# Redesigning a minibinder for an EthD domain-containing protein, one step at a time

One leucine stands out on this target. It sits on a helix, and in the starting design four separate binder side chains press against it, which makes it the greasy center of the site. Around it lie small alanines, a few polar residues and some charged ones, with the edge of a strand off to one side.

The target is an EthD domain-containing protein from Actinomycetes. The binder is a minibinder of 94 residues.

Target sequence: MYDIVVIYRRPADPGAFDRYYRETHVPLVLAIPELVEFIWNKVDSTDPDAPYVIARLTYPDAETAGRASNSPEGLTCSADVANFGQAGSVAYGSERQPVAGR

Starting design: DIAAFDFDPREADLPDGLKVVIIFLRRRDSPDPGPVYAAVFLRRGGRLVRPPVLVDLNARSARSIREEIARRLELESDELERIIERALRELEDN

In silico complex, binder last:
Amino acid sequence: MYDIVVIYRRPADPGAFDRYYRETHVPLVLAIPELVEFIWNKVDSTDPDAPYVIARLTYPDAETAGRASNSPEGLTCSADVANFGQAGSVAYGSERQPVAGR
Amino acid sequence: DIAAFDFDPREADLPDGLKVVIIFLRRRDSPDPGPVYAAVFLRRGGRLVRPPVLVDLNARSARSIREEIARRLELESDELERIIERALRELEDN
């Protein structure tokens, strides 16, 4: 499994971020081909320098993640960040390291 | 690497509370500095009115690009066409 992790800084208007993300961005992400799993987490912190949202997109492998990210749907999702993520964001590709027994 | 593109946003207000956002995608580290895609979002009240449009800027003329965007957004607007045309011209000057 291969995970793309996206980390968003705290927005000026968290309510507007949440509404757009939930109502508009999530449906666009779910249209990405070959996506195995998608979650987003609200970071439990009041520190203004802490991340606000951490999202995870799971693919079967790095090649599939690359192909999906460069699809029209993948590029559209990346471009959509300009509509709600103006406070800043960063994305990392990461190779999942399985842990036995859990 | 998912960081293959830089994003260059433009936005403008249209009549009736509409807003268009155009995101130009440039390949990072490409010897050609011009954008290769445009992603177009038509919004009202913070929500998308239509599915977003992604177009390949290197496969078409400026007229064909404008016509495809208008068709897919289901919006016949002289203001929208002028905004798209201006944005495409500004990118050629950079």

The leucine is Leu75 of the target. The binder's Phe5, Leu25, Tyr37 and Leu54 all touch it. Nearby, binder Phe7 covers Ser78 and Ala79, Ile23 covers Ala79 and Ala82, and Phe41 covers Thr76, Ala79 and Asp80. At the edges, Ile2 reaches Ile4 on a target strand, Leu48 meets Thr24, and Pro52 sits on Leu28 and Thr76.

The effect of each sequence change was inferred from how a structure prediction model judged the interface; structures and outcomes alike were computed, not measured. Each step altered the best design so far, called the baseline here, and a substitution was kept only if the prediction improved.

## Arg43→Ile

Arg43 is on the binder's third strand, where it made light contact with the target's Tyr20 and Asn83. This substitution swapped a long, positively charged side chain for a shorter, purely greasy one.

In the Arg43→Ile variant, the bond with the target was predicted to be far weaker than in the baseline, which stayed unchanged. The model found no placement it trusted, so no new contacts can be read. A likely reason is that isoleucine cannot offer the charge or hydrogen bonding of arginine beside these polar neighbors.

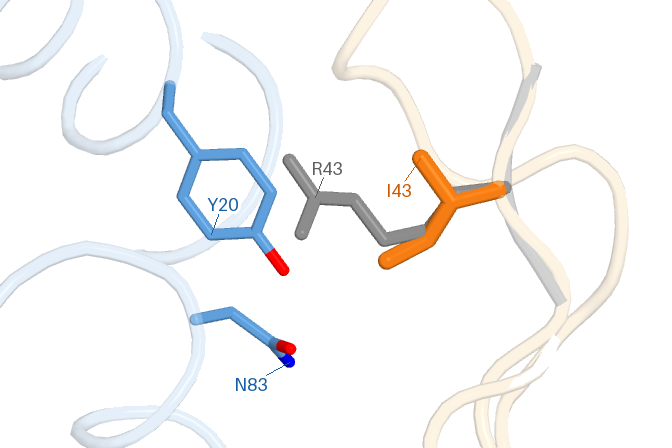
Arg43→Ile, with the old side chain in gray, the new one in orange and the target's Tyr20 and Asn83 in blue, the variant laid onto the earlier design's pose. Throughout, dashed lines are the polar contacts of just the one model drawn; the description keeps to bonds found in a majority of the models.

## Phe5→Tyr with Val21→Lys

Phe5, on the first strand, packed against the target's Leu75. Val21, on the second, lightly met Asn83. Tyrosine keeps the ring but adds a hydroxyl; lysine replaces a compact greasy group with a long charged one.

Once Phe5→Tyr and Val21→Lys were made together, the predicted interaction with the target was severely undermined, and the baseline held. The variant had no reliable pose. Both substitutions add polarity, which may suit the ground around Leu75 poorly, but the pair cannot show which one mattered.

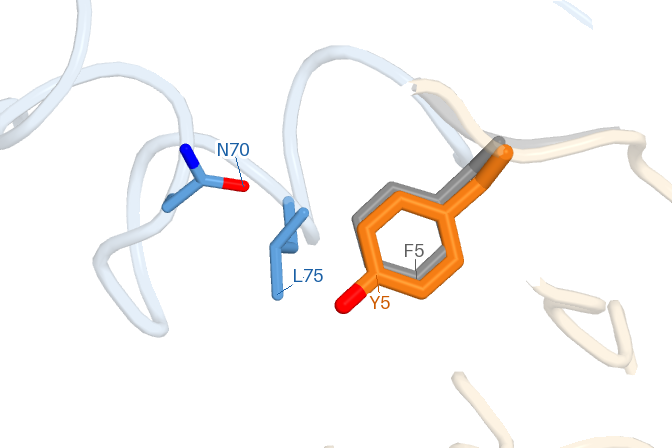
Phe5→Tyr near the target's Asn70 and Leu75, the variant laid onto the earlier design's pose.

## Ile2→Asn with Leu25→Trp

Ile2 lies in the loop at the binder's start and packed on the target's Ile4. Leu25, on the second strand, packed on Leu75. One substitution put a polar side chain at the edge; the other put a much bulkier one at the center.

What was modeled here was Ile2→Asn plus Leu25→Trp, and the pair appeared to impair binding badly, so neither was kept. Asn2 had only a faint contact with Ala91. Trp25 held Leu75 and added Ala79, while the binder's Phe41 lost its own contact with Ala79. Perhaps the polar asparagine gave up greasy contact and the tryptophan crowded its neighbor, though the two effects were not separated.

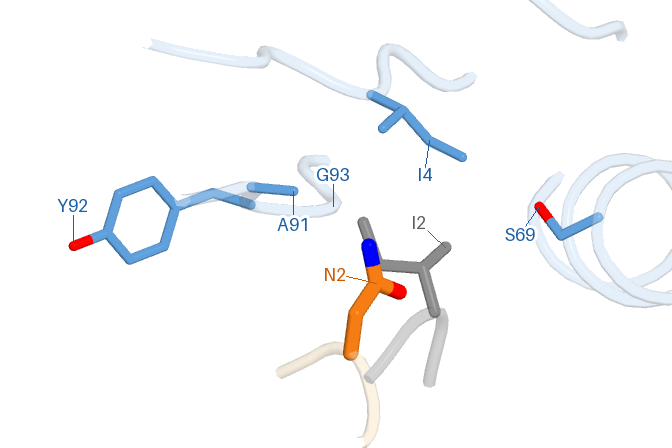
Ile2→Asn beside the target's Ile4, Ser69, Ala91, Tyr92 and Gly93.

## Ile2→Leu

The same loop position, still isoleucine in the baseline and still against the target's Ile4, next received leucine, a greasy side chain of the same size but different shape.

Change: Ile2→Leu. Predicted effect on the binder's hold on the target: about the same, neither clearly tighter nor looser. Isoleucine therefore stayed in the baseline. Leu2 kept Ile4 and also reached Ala91. The likely reason is simple: one medium-sized greasy group stood in for another.

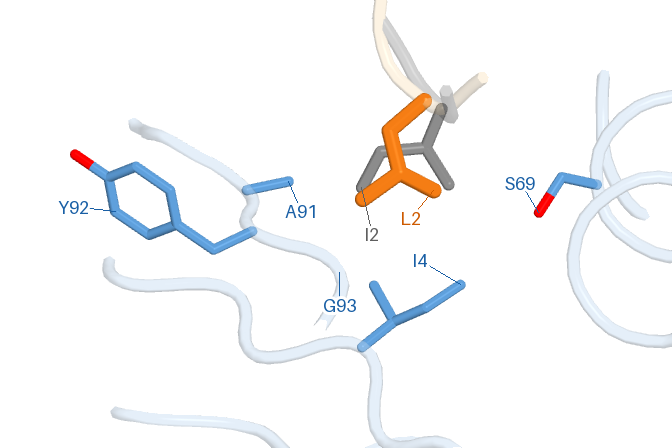
Ile2→Leu beside the target's Ile4, Ser69, Ala91, Tyr92 and Gly93.

## Phe41→Tyr with Arg47→Glu

Phe41, on the third strand, packed on the target's Thr76, Ala79 and Asp80. Arg47, in the loop that follows, came near Glu23. This step added a hydroxyl to the first and reversed the charge of the second.

In the variant carrying Phe41→Tyr and Arg47→Glu, the bond with the target was predicted to be much weaker than in the baseline, which was retained. No dependable pose emerged. Placing a negative glutamate near the target's negative Glu23 should be unfavorable, but the part played by the tyrosine remains unknown.

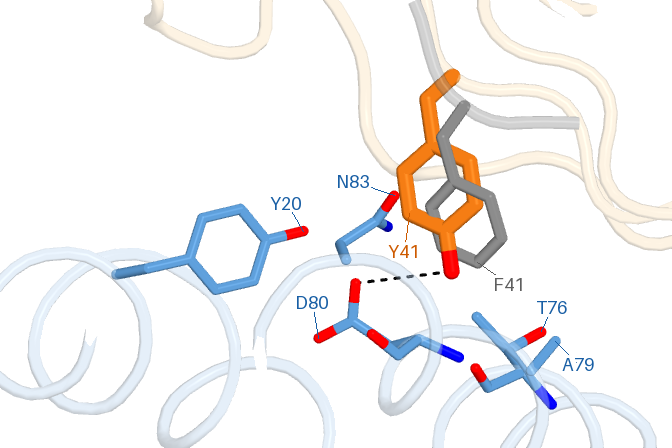
Phe41→Tyr among the target's Tyr20, Thr76, Ala79, Asp80 and Asn83.

## Leu25→Trp with Leu54→Met

Leu25 and Leu54, on the second and fourth strands, both packed on the target's Leu75, and Leu54 also touched Pro72. Tryptophan returned at position 25, this time with a more flexible methionine at 54.

Once Leu25→Trp and Leu54→Met were made, the predicted interaction was strongly undermined, and both leucines stayed. The contacts could not be read with any confidence. Tryptophan's bulk may again have been hard to fit near Leu75, but methionine was never tried without it.

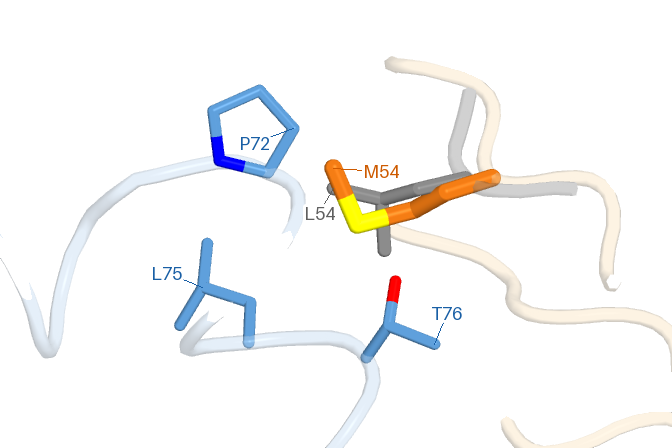
Leu54→Met near the target's Pro72, Leu75 and Thr76.

## Phe5→Tyr with Leu48→Ile

Tyrosine was tried again in place of Phe5, the ring against the target's Leu75. Its partner changed Leu48, a loop residue that packed on Thr24, to the equally greasy but differently branched isoleucine.

What was modeled was Phe5→Tyr together with Leu48→Ile, and it appeared to impair binding to a large degree. The baseline did not move. Again the model offered no trustworthy arrangement. The added hydroxyl next to a greasy leucine is one plausible cause; a change of shape at position 48 is another.

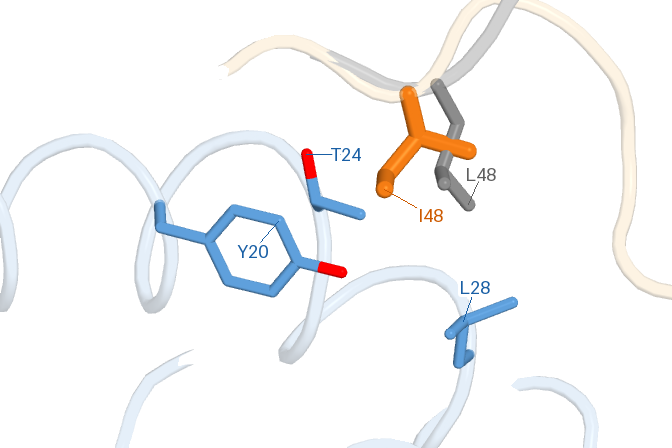
Leu48→Ile near the target's Tyr20, Thr24 and Leu28, the variant laid onto the earlier design's pose.

## Phe41→Leu

Here Phe41 changed alone. Its aromatic ring, resting on the target's Thr76, Ala79 and Asp80, gave way to a smaller, non-aromatic side chain that is still greasy.

Change: Phe41→Leu. Predicted effect on the binder's hold on the target: far looser. Phenylalanine stayed. With no confident pose, the lost contacts cannot be listed, but leucine has less surface to cover three target residues, which is a reasonable explanation.

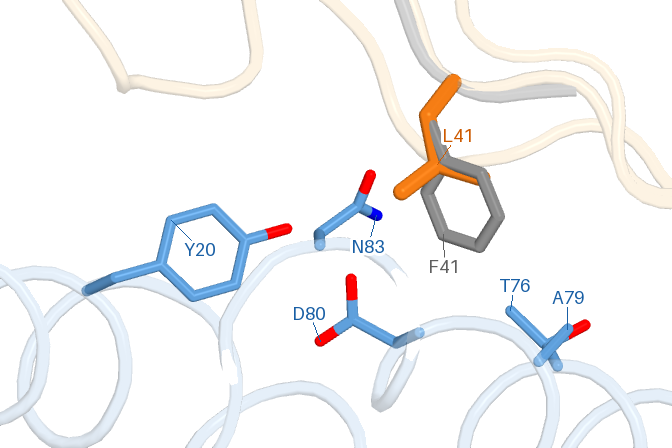
Phe41→Leu among the target's Tyr20, Thr76, Ala79, Asp80 and Asn83, the variant laid onto the earlier design's pose.

## Phe41→Ile with Leu48→Met

Phe41, over Thr76, Ala79 and Asp80 of the target, became isoleucine, while Leu48, over Thr24, became methionine.

In the Phe41→Ile, Leu48→Met variant, the bond with the target was predicted to be far weaker than in the baseline, so neither substitution went forward. The variant's pose was too uncertain to interpret. Loss of the large ring at position 41 probably contributed, as isoleucine is also smaller; methionine's share is unclear.

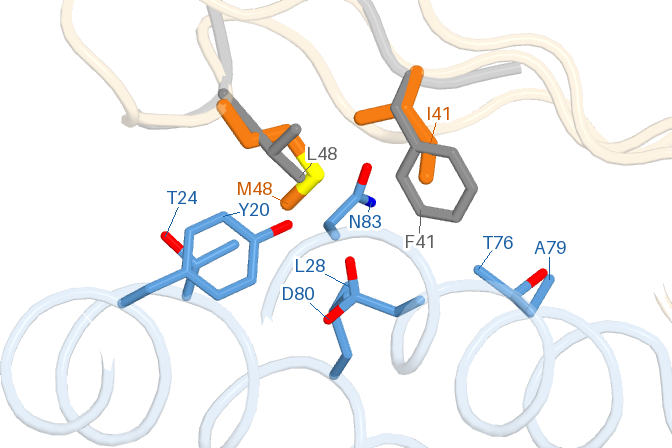
Phe41→Ile and Leu48→Met near the target's Tyr20, Thr24, Leu28, Thr76, Ala79, Asp80 and Asn83, the variant laid onto the earlier design's pose.

## Arg43→Glu with Leu48→Ile

Arg43, lightly touching the target's Tyr20 and Asn83, had its charge reversed. Leu48, on Thr24, was changed to isoleucine once more.

Once Arg43→Glu and Leu48→Ile were in place, the predicted interaction was heavily undermined, and the baseline stood. No pose could be relied upon. The target's Asp80 lies in this region, so a negative side chain may have been repelled where a positive one was welcome. The pairing leaves that unproven.

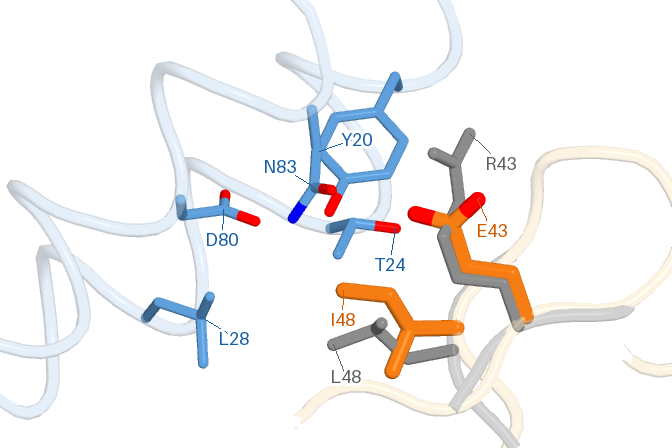
Leu48→Ile and Arg43→Glu near the target's Tyr20, Thr24, Leu28, Asp80 and Asn83, the variant laid onto the earlier design's pose.

## Ile23→Val with Gly34→Arg

Ile23, on the second strand, packed on the target's Ala79 and Ala82. Gly34, in a loop, had no steady contact with the target. Valine is slightly smaller than isoleucine; arginine is far larger than glycine and charged.

What was modeled was Ile23→Val with Gly34→Arg, and the pair appeared to enhance binding to the target. Both were carried into a new baseline. Val23 kept Ala79 but not Ala82, which the binder's Pro9 now covered instead. Arg34 still made no steady contact. Proline may have made up for what the smaller valine gave up, but the contacts do not explain the gain or show which substitution brought it.

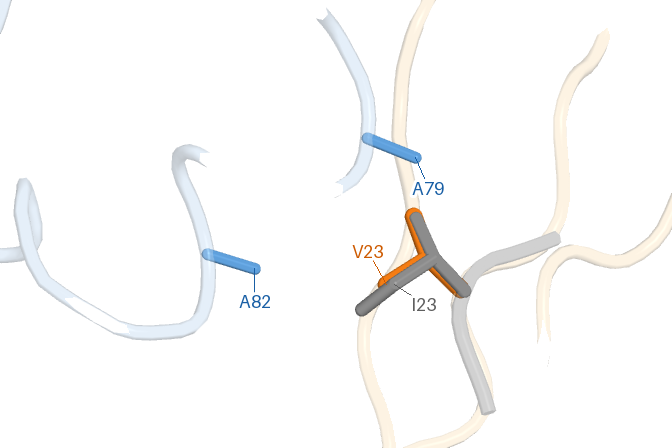
Ile23→Val beside the target's Ala79 and Ala82.

## Asp1→Val with Ala4→Leu

Both positions lie in the binder's opening loop. Asp1 had no steady contact with the target, and Ala4 only grazed Asn70. Both received larger greasy side chains.

Change: Asp1→Val and Ala4→Leu. Predicted effect on the binder's hold on the target: about the same, so the baseline was left as it was. Val1 still found no steady partner, and Leu4 met Asn70 as lightly as alanine had. Extra greasy surface probably adds little where it gains no new contact.

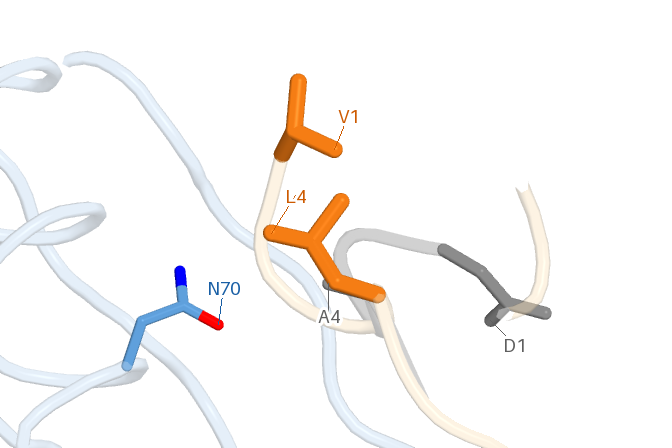
Asp1→Val and Ala4→Leu near the target's Asn70, the old binder laid onto the new pose.

## Asp1→Leu with Phe41→Ile

Asp1, free of steady target contact, became leucine. Phe41, packed on the target's Thr76, Ala79 and Asp80, became isoleucine for a second time.

In the variant with Asp1→Leu and Phe41→Ile, the bond with the target was predicted to be far weaker than in the baseline, and neither was adopted. The model gave no firm pose. The smaller, non-aromatic side chain at position 41 is the more likely culprit, since Asp1 had little to lose.

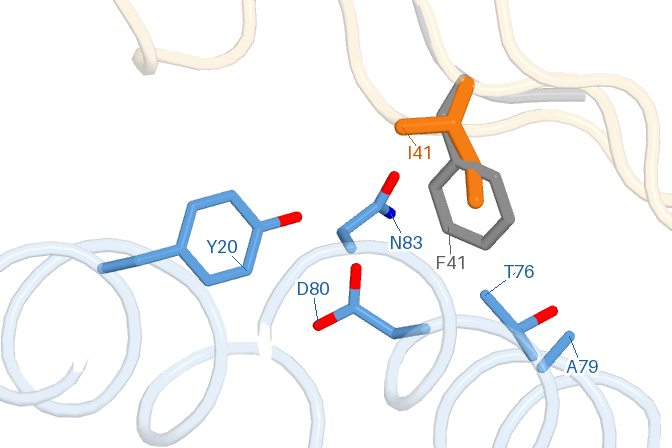
Phe41→Ile among the target's Tyr20, Thr76, Ala79, Asp80 and Asn83, the variant laid onto the earlier design's pose.

## Phe41→His

Histidine is aromatic but smaller and more polar than phenylalanine. It alone was substituted for Phe41, which covered the target's Thr76, Ala79 and Asp80.

Once Phe41→His was made, the predicted interaction with the target was greatly undermined, and phenylalanine remained. His41 packed on Ala79 and Asn83, leaving Thr76 and Asp80. The binder's Arg43 gained a hydrogen bond to Asn83, which evidently did not compensate. An aromatic ring seems not to be enough here; size and greasiness probably count too.

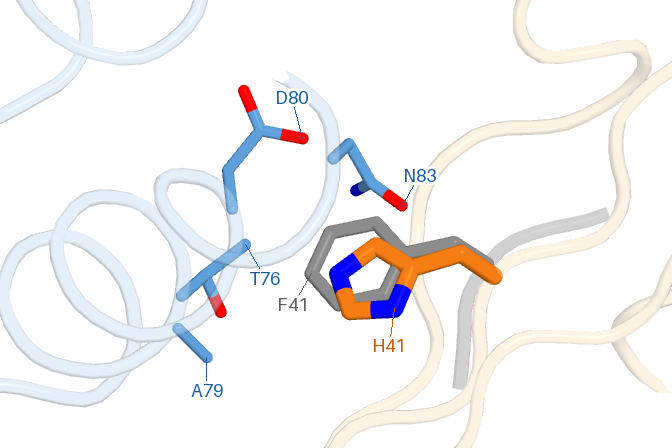
Phe41→His among the target's Thr76, Ala79, Asp80 and Asn83.

## Phe5→Glu with Leu25→Pro

Both residues packed on the target's Leu75. Phe5 was replaced by a charged glutamate and Leu25 by a rigid proline.

What was modeled was Phe5→Glu with Leu25→Pro, and it appeared to impair binding drastically, so the baseline was kept. The binder shifted on the target. Glu5 had no steady contact, although Pro25 still met Leu75. Ile2 lost Ile4, Leu54 lost Leu75, and Arg43 gained a hydrogen bond to Asn83. A charged group is a poor match for greasy Leu75, though proline may share the blame.

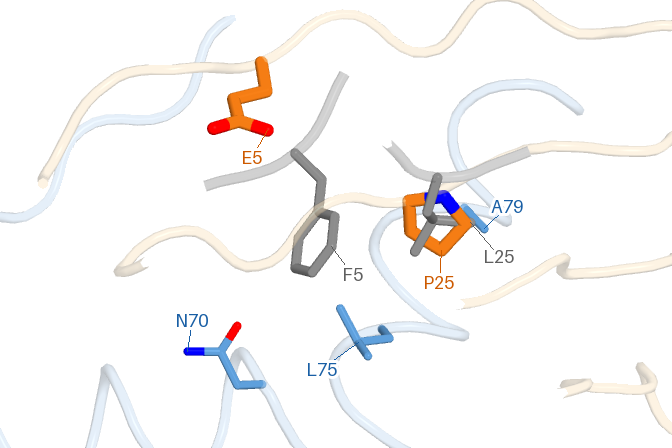
Leu25→Pro and Phe5→Glu near the target's Asn70, Leu75 and Ala79.

## Val21→Gln

Val21, the small greasy residue lightly touching the target's Asn83, was changed on its own to glutamine, which is longer and polar.

Change: Val21→Gln. Predicted effect on the binder's hold on the target: much looser. Valine stayed. Yet Gln21 formed a hydrogen bond to Asn83, and Arg43 gained one to Tyr20 along with a salt bridge to Asp80. Against that, Pro9 lost Ala82 and Arg43 no longer packed on Asn83. These contacts do not account for so large a drop.

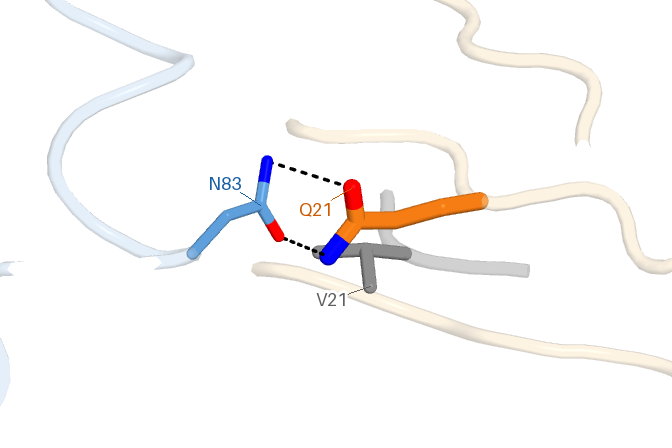
Val21→Gln beside the target's Asn83.

## Ile2→Val with Leu48→Ile

In the baseline of this step, Ile2 packed on the target's Ile4, Ala91, Tyr92 and Gly93. It was shortened to valine, while Leu48, on Thr24, again became isoleucine.

In the Ile2→Val, Leu48→Ile variant, the bond with the target was predicted to be far weaker than in the baseline, which was left alone. The pose was not dependable. Valine is smaller and may have covered less of the strand edge, but the isoleucine could equally have been responsible.

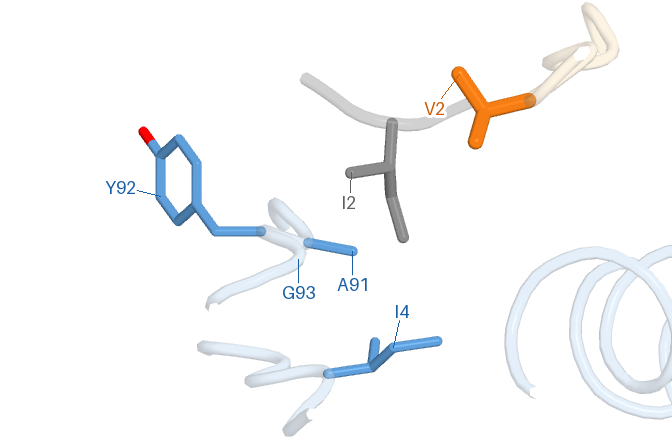
Ile2→Val beside the target's Ile4, Ala91, Tyr92 and Gly93, the variant laid onto the earlier design's pose.

## Ala3→Phe

Ala3, next to Ile2 in the opening loop, had no steady contact with the target. This step replaced its tiny side chain with a large aromatic one.

Once Ala3→Phe was made, the predicted interaction with the target was strengthened, and the substitution became part of the baseline. Phe3 packed on the target's Ile4, Ala91 and Tyr92, while Ile2 gained Tyr2, Ala65 and Gly66. There were costs: Arg47 lost its salt bridge with Glu23, and Leu54 lost Leu75. The likely reason for the gain is the large greasy surface added at the strand edge.

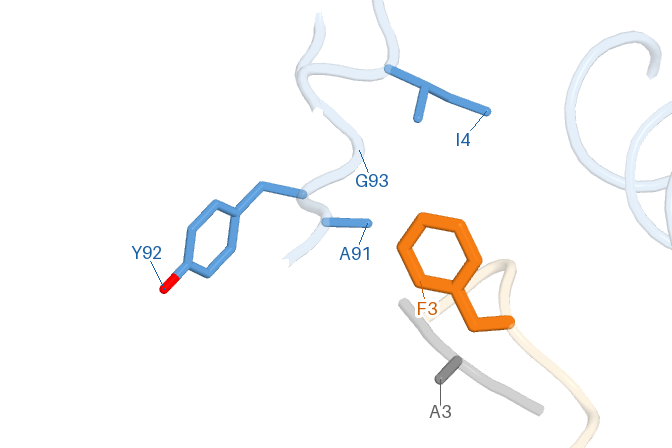
Ala3→Phe beside the target's Ile4, Ala91, Tyr92 and Gly93.

## Phe5→Gln with Val23→Ile

Phe5 still packed on the target's Leu75, and Val23 on Ala79. Glutamine put a polar side chain at the first position, and isoleucine came back at the second.

What was modeled was Phe5→Gln with Val23→Ile, and it appeared to impair binding, so neither was kept. The binder shifted again. Gln5 had only faint contacts with Ser78, Ala79, Val81 and Ala82, while Ile23 recovered Ala82. Ile2 lost Tyr2, Ile4 and Ala65, although Leu25 and Phe41 picked up contacts. Losing the greasy ring over Leu75 is a plausible cause, with isoleucine's effect unresolved.

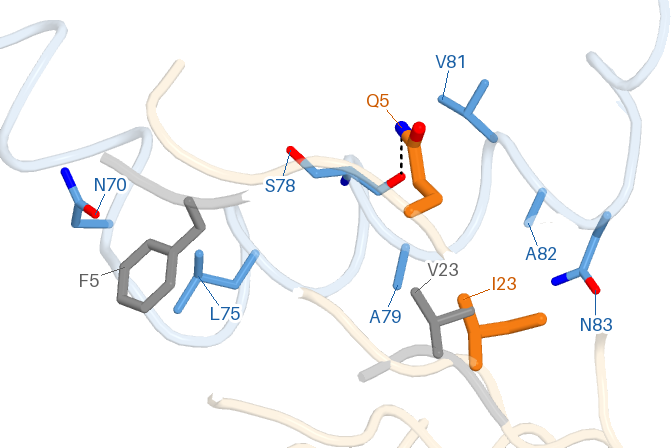
Val23→Ile and Phe5→Gln near the target's Asn70, Leu75, Ser78, Ala79, Val81, Ala82 and Asn83.

## The final design

The best design overall was the one formed at the Ala3→Phe step. It differs from the start by Ala3→Phe, Ile23→Val and Gly34→Arg, and was predicted to bind far better.

Final design: DIFAFDFDPREADLPDGLKVVIVFLRRRDSPDPRPVYAAVFLRRGGRLVRPPVLVDLNARSARSIREEIARRLELESDELERIIERALRELEDN

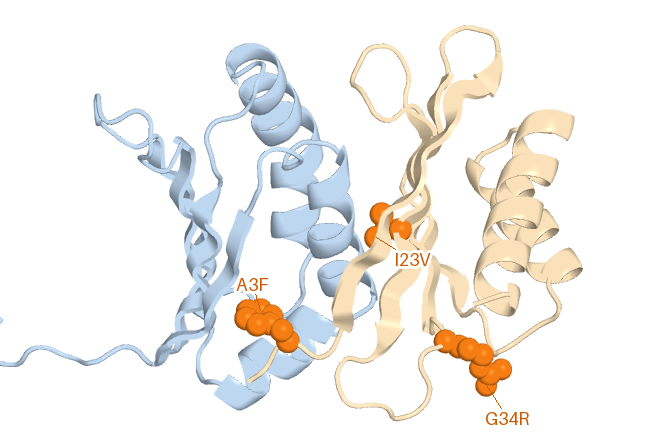
The whole final complex, with the target in pale blue, the binder in pale orange and the side chains that differ from the start as orange spheres.

## What this target wants from a binder

The predictions favor a broad greasy face centered on the target's Leu75. In the final model, binder Phe5, Leu25 and Tyr37 cover it, with Leu54 alongside on Pro72. Phe5 is best left as it is: tyrosine, glutamine and glutamate all appeared only in weaker variants, though always with a partner. Tryptophan and proline at position 25, and methionine at 54, fared no better, with the same caveat. Tyr37 was never varied.

Position 41 gives the clearest lesson. It favors phenylalanine, large, aromatic and greasy, over the target's Ala79, Asp80 and Asn83. Leucine and histidine each failed alone in the predictions, and isoleucine and tyrosine did so in company.

Beside it, position 43 favors arginine, whose side chain in the final model hydrogen-bonds to the backbone of Asn83. Isoleucine alone was much worse, and glutamate was too in a pair. Position 21 favors valine over glutamine, even though glutamine gained a hydrogen bond: a new polar contact does not guarantee a better interface.

At the strand edge, the predictions favor greasy side chains: phenylalanine at position 3 over Ile4, Ala91 and Tyr92, and isoleucine or leucine at position 2. Asparagine and valine at position 2 appeared only in losing pairs. Leu48, over Thr24, is a sensible residue to keep, but its replacements were never tested alone. Valine at 23 and arginine at 34 came as a pair and are best treated as one.

What to avoid, then, is polarity or charge against Leu75, a shrunken side chain at position 41, and the loss of positive charge at position 43. Whether any of these designs truly binds remains to be tested.